Biochemist: What are we starting from?

Structural biologist: A 74-residue minibinder against a DUF2441 domain-containing protein from Enterobacter asburiae. All the structures and binding effects here are inferred by computation, not observed.

Biochemist: The target sequence is MTTYYTVDRLGECRTGLEFTYQMLGIQISGTSEIFNVPVSRHGLRYVSMDVRNNNAMIEGIFEMVRAQHFPEKPTRFCCMFACESLEALNRCEQAMQQTSIRNIYSVEYAGAVHRGDMSLLASDGSLYEVQSRAMAYWMGETKDLYPDYVPRWEILIPLPVQLGELLL

The starting binder is SFFLDFDGMDFDDMFDYFMYLFKNDKEKLTELLRSLPPDEREYYISVMDLYFKHFFGSEAAKAFAEFLAKFRQQ

This is the structural model for those sequences.
Amino acid sequence: MTTYYTVDRLGECRTGLEFTYQMLGIQISGTSEIFNVPVSRHGLRYVSMDVRNNNAMIEGIFEMVRAQHFPEKPTRFCCMFACESLEALNRCEQAMQQTSIRNIYSVEYAGAVHRGDMSLLASDGSLYEVQSRAMAYWMGETKDLYPDYVPRWEILIPLPVQLGELLL
Amino acid sequence: SFFLDFDGMDFDDMFDYFMYLFKNDKEKLTELLRSLPPDEREYYISVMDLYFKHFFGSEAAKAFAEFLAKFRQQ
């Protein structure tokens, strides 16, 4: 029974809205095979993205590390992203320009979550450096990779989960 | 380091900005989409279309389809 905080950037949410996953069917090119994936809104952006996109490659490496070494942890492709405080939320949102609607909701959740440093998903570094950052992320650790490195702690809440009250 | 970089935004920020523009300034959205290389433009459109189909109601999905029809007519 912990209160977390999440942002509605699109102004589409309401108190009590249930975040749930959708099943996305991905047909494997040149075959009749369909790869069915449960996806959150975040997961939908990435599971069908061309891996030449750097963000897709980074997210893919993080998921491969999770699946292989931390299978009990919630996948980033099927979760709600939240923060443990309003201060943490503001730190995670600091890169966002003030061009979108920004509504903040509380979320009450009692189950197991993952706390990870989202700054570790930075797009720089070699393949092995990215893999090393993924290990740290799923271990709940951070790294001082360079002098201006600042951790941004996020919470992955497994779906389904219900939004609480609109706070701001 | 980013696939698309408008004013220092990464991909997720840019996608959210396009979603915001669809709700608030469709003329600006049209302008920005037309400024993109064709591969990037079509990627954003495809993800937005899937987003409306899977996470929004049928009315929102219809509104986006109508926007695309006008956009495609040049």

How does it sit?

Structural biologist: Mainly on its first and third helices. From helix 1, Asp12 and Asp16 form salt bridges with target Arg45, Asp16 also reaches target Arg9, and Phe11 rests on target Tyr46 and Met49. Helix 3 lies along the target helix bearing Arg41, Leu44 and Arg45.

Biochemist: Give me a call on L21H: keep, cut, or indifferent?

Structural biologist: Cut; predicted binding worsens. Leu21, in helix 1, has no steady target contact, yet with histidine the binder finds no reliable placement. The contacts don't explain that; perhaps the leucine supports the binder's fold.

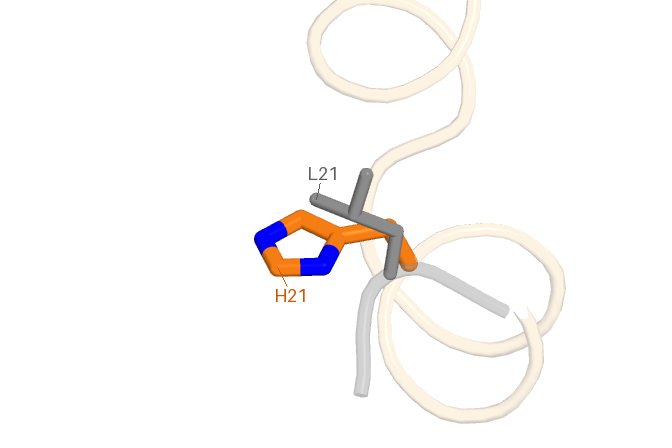
L21H, with no target residue near enough to draw; close-ups show old side chains in gray, new ones in orange and target residues in blue. The close-ups each come from a single predicted structure, whose polar contacts are dashed; the text goes by what most predictions agree on, which may be fewer bonds.

Biochemist: Does F11W with F15Y make a better binder?

Structural biologist: No, a worse one, by prediction. In helix 1, Phe11 lies against target Tyr46 and Met49, and Phe15 against target Arg45. With larger, more polar rings, the docking becomes uncertain. Crowding is plausible, but either mutation could be responsible.

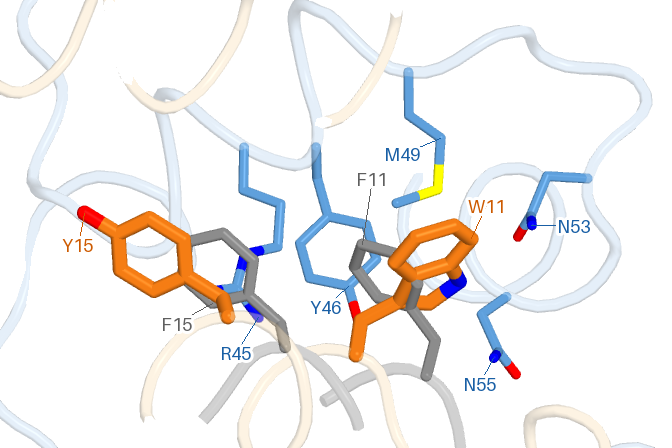
F11W and F15Y, with target Arg45, Tyr46 and Met49.

Biochemist: Is the F2Y version better than the working design?

Structural biologist: No, they're predicted to be on par. The binder shifts on the target, but neither ring at this loop position makes a lasting contact. We stay with the starting design.

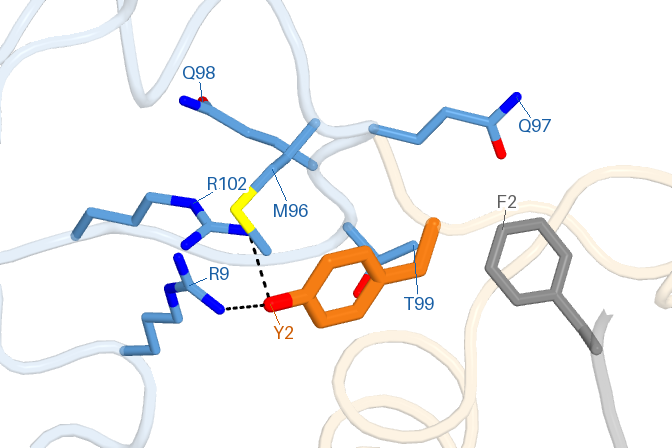
F2Y near target Arg9, Met96 and Thr99, with the old binder laid onto the new pose.

Biochemist: Is Y20L expected to enhance or reduce affinity?

Structural biologist: It's expected to enhance it, so it joins the working design. Tyr20, in helix 1, leans on target Thr99. With leucine the binder repositions, and the side chain meets target Leu10 and Ile101, probably better partners for a compact hydrophobic group.

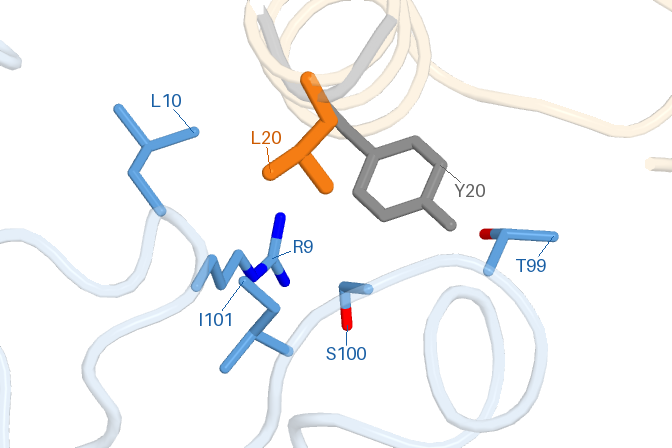
Y20L, with target Leu10, Thr99 and Ile101.

Biochemist: What's the verdict on Y51E?

Structural biologist: Very favourable: predicted binding improves greatly, and we carry it forward. Tyr51, in helix 3, packs against target Arg41 and hydrogen-bonds to target Arg45. Glutamate forms salt bridges with both and touches target Leu44. The binder's Asp16 now also pairs with Arg41, while its Asp12 swaps target Tyr46 for His42. Negative charge appears to suit these clustered arginines.

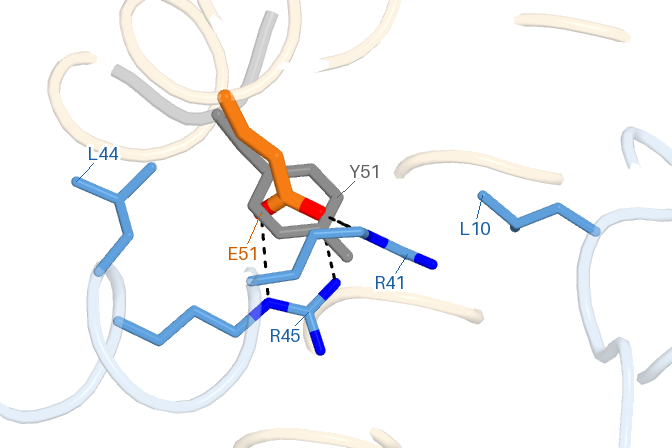
Y51E, with target Arg41, Leu44 and Arg45.

Biochemist: Keep, cut, or indifferent on E51V?

Structural biologist: Cut; predicted binding is far worse. Valine still touches target Arg41 but cannot make glutamate's salt bridges, and the binder's Asp16 loses its bridge to Arg41 too. Nonpolar contact seems a poor substitute for charge pairing here.

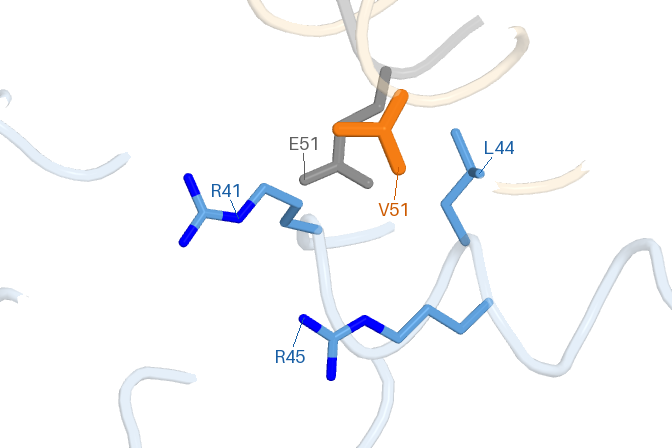
E51V, with target Arg41, Leu44 and Arg45.

Biochemist: Does D13S improve the binder?

Structural biologist: No, it's predicted to be no different, so Asp13 stays. Its salt bridge from helix 1 to target Arg9 becomes a hydrogen bond with serine. A neutral polar partner apparently suffices.

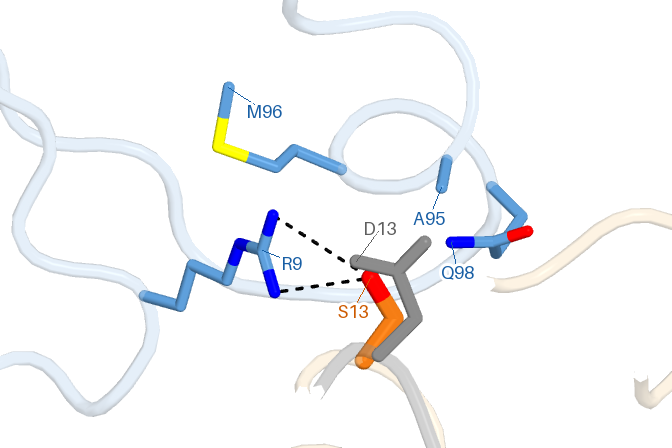
D13S, with target Arg9 and Met96.

Biochemist: Is the design with K23F and V47I better than the working design?

Structural biologist: No, it's predicted to be a far poorer binder. Lys23, in helix 1, hydrogen-bonds to the backbone of target Leu10 and pairs with target Glu12; phenylalanine merely rests against Glu12. In helix 3, Val47 touches target Arg45, whereas isoleucine touches target Ser48. The binder shifts, and its Asp16 loses target Arg9. The lost polar contacts may matter, but the mutations' effects can't be separated.

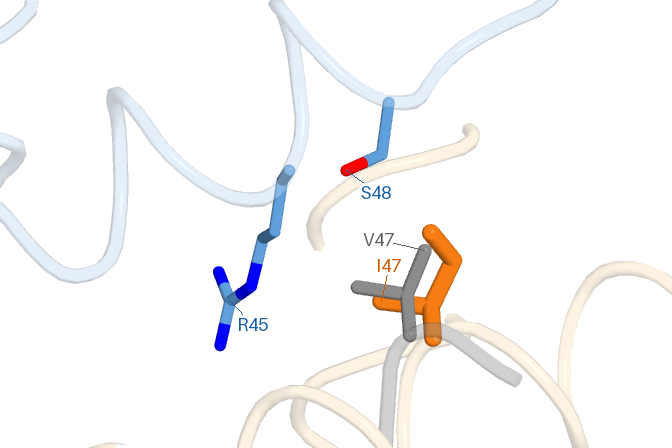
V47I, with target Arg45 and Ser48.

Biochemist: Should D7K with H54F enhance or reduce affinity?

Structural biologist: The pair is expected to enhance it, and both enter the working design. Loop position 7 has no stable target contact either way. In helix 3, Phe54 keeps histidine's packing on target Gln22 and adds a backbone hydrogen bond to it, while the binder's Asp12 regains target Tyr46. The visible change is at 54, but neither mutation can be credited alone.

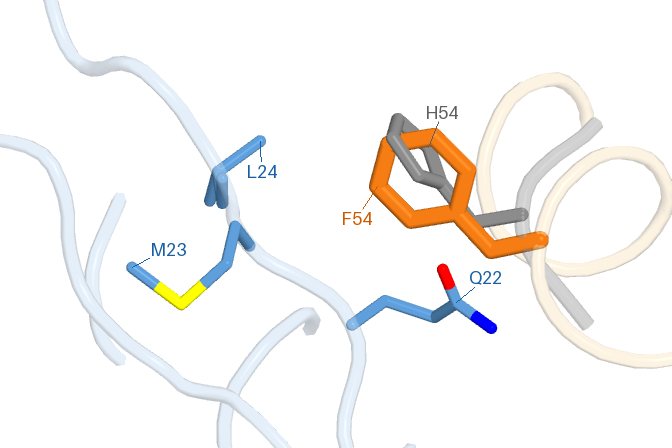
H54F, with target Gln22, Met23 and Leu24.

Biochemist: And the verdict on K62E?

Structural biologist: Neutral; computed binding is about the same, so Lys62 remains. Neither charge at this helix 4 position engages the target. The binder's Asp12 lets go of target Tyr46, at no evident cost.

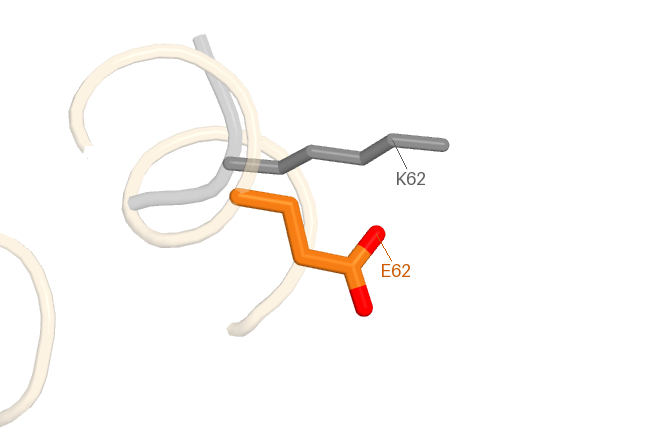
K62E, with no target residue near enough to draw.

Biochemist: What's your call on D16E with Y43L?

Structural biologist: Cut; predicted binding worsens. The longer Glu16 keeps the salt bridges to target Arg41 and Arg45 but loses the one to target Arg9. Leu43, in helix 3, still touches target Met49 but lacks tyrosine's hydroxyl, and the hydrogen bond to Arg45's backbone disappears. Either loss could contribute.

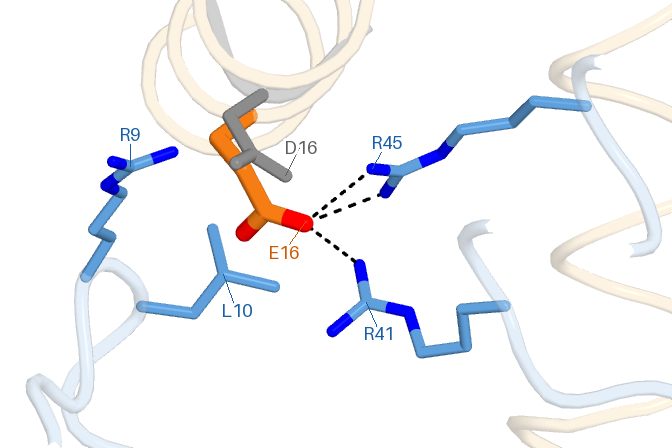
D16E, with target Arg9, Leu10, Arg41 and Arg45.

Biochemist: Does L20T with N24F make a better binder?

Structural biologist: No, a much worse one is predicted. Leu20 sits against target Leu10, while Asn24, also in helix 1, has no consistent target contact. The variant has no trustworthy docking. Threonine may offer too little hydrophobic surface, though the new phenylalanine could equally be at fault.

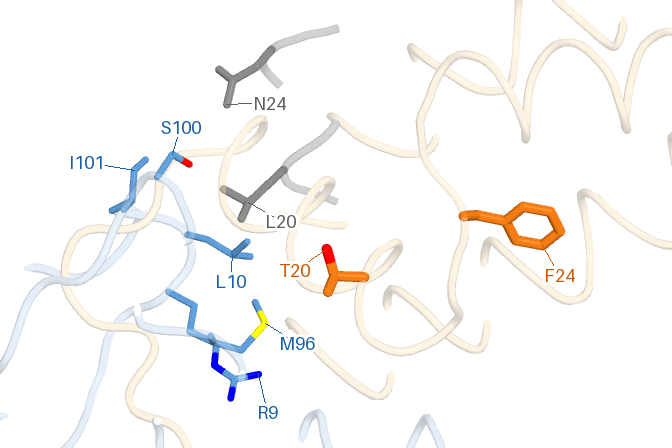
L20T and N24F near target Leu10, Ser100 and Ile101, with the variant laid onto the earlier design's pose.

Biochemist: Does the E51R version beat the working design?

Structural biologist: No, it's far poorer in the predictions. Arginine replaces the acid that pairs with target Arg41 and Arg45, and no dependable placement emerges. Repulsion between like charges is the likely reason.

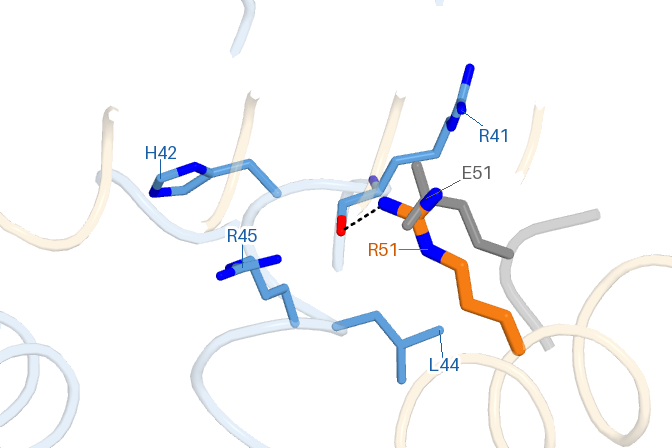
E51R, with target Arg41, His42, Leu44 and Arg45.

Biochemist: Is F54M expected to raise or lower affinity?

Structural biologist: Neither, so Phe54 stays. Methionine gives up the backbone hydrogen bond to target Gln22 but packs against it and target Leu24 and Leu44. The extra packing may compensate, which suggests a ring isn't essential.

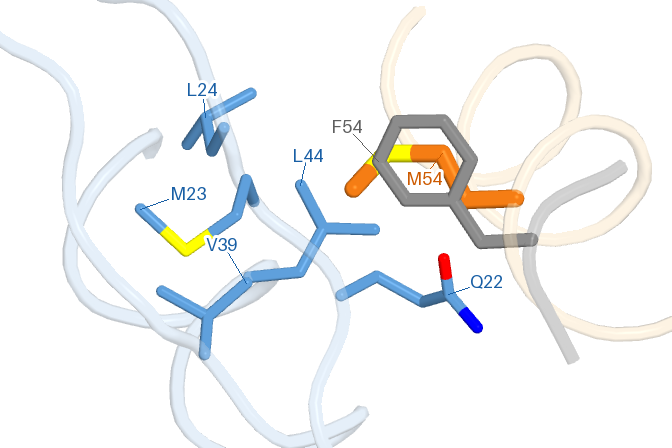
F54M, with target Gln22, Leu24 and Leu44.

Biochemist: What's the verdict on F11L?

Structural biologist: Favourable: modelled binding improves, and it joins the working design. Phe11 contacts target Tyr46, Met49 and Asn55. Leucine gives up Asn55 but adds packing on target Arg45 and a backbone hydrogen bond to Tyr46, although the binder's Asp12 loses that tyrosine. The smaller side chain may fit more snugly against the target helix.

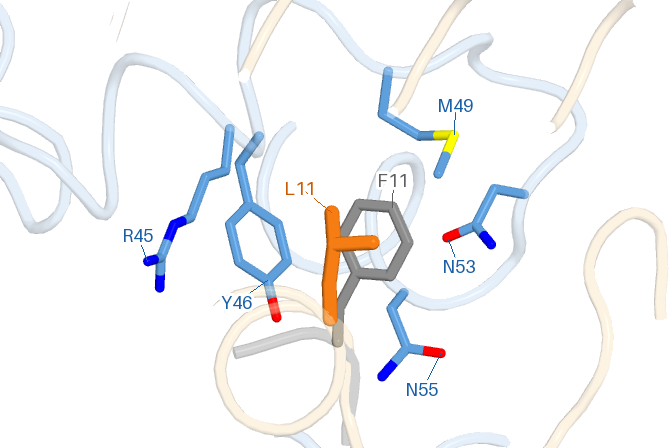
F11L, with target Arg45, Tyr46, Met49 and Asn55.

Biochemist: Keep, cut, or indifferent on F55L?

Structural biologist: Cut; predicted binding falls sharply. Phe55, in helix 3, spans target Gln22, Ser40 and Arg41, whereas leucine reaches only Arg41 and Leu44. The binder's Tyr43 also loses its hydrogen bond to target Arg45, and its Phe56 leaves target Glu12. The broad ring may help seat the whole helix.

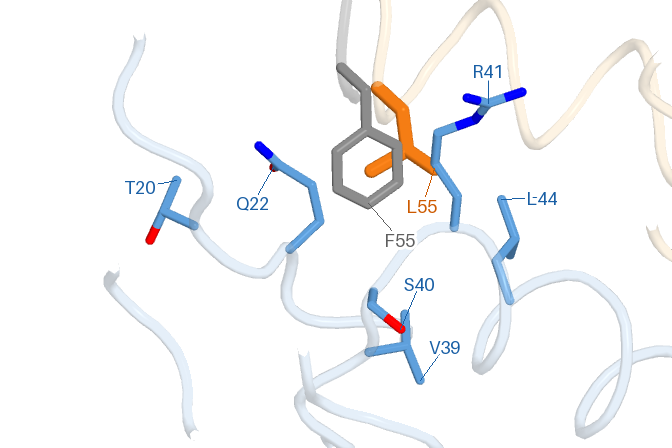
F55L, with target Gln22, Ser40, Arg41 and Leu44.

Biochemist: Which design comes out best?

Structural biologist: The one carrying D7K, F11L, Y20L, Y51E and H54F. It has a confidently modelled interface and is predicted to bind far better than the starting design.

Its sequence is SFFLDFKGMDLDDMFDYFMLLFKNDKEKLTELLRSLPPDEREYYISVMDLEFKFFFGSEAAKAFAEFLAKFRQQ

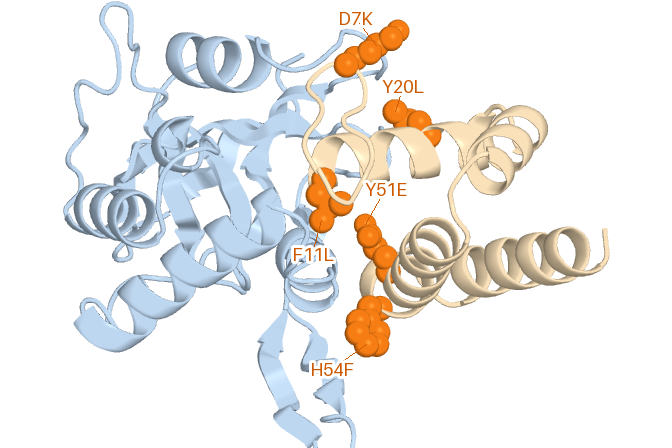
The final complex, with the target pale blue, the binder pale orange and side chains that differ from the start as orange spheres.

Biochemist: So what does this target want from a binder?

Structural biologist: Above all, the predictions favour acids facing its arginines. Binder Glu51 pairs with target Arg41 and Arg45, supported by binder Asp12 and Asp16, the latter also reaching target Arg9. Around that charged centre they favour fitted hydrophobic side chains: leucine at 11 against target Tyr46 and Met49, leucine at 20 against target Leu10, and phenylalanine at 55 across target Gln22, Ser40 and Arg41. Position 54 accepts phenylalanine or methionine, and 2, 13 and 62 tolerate the substitutions tried.

They argue against valine or arginine at 51, leucine at 55 and histidine at 21. Binder Lys23 and Tyr43, which hydrogen-bond to the target's backbone, also look worth keeping, though that evidence comes only from paired mutations.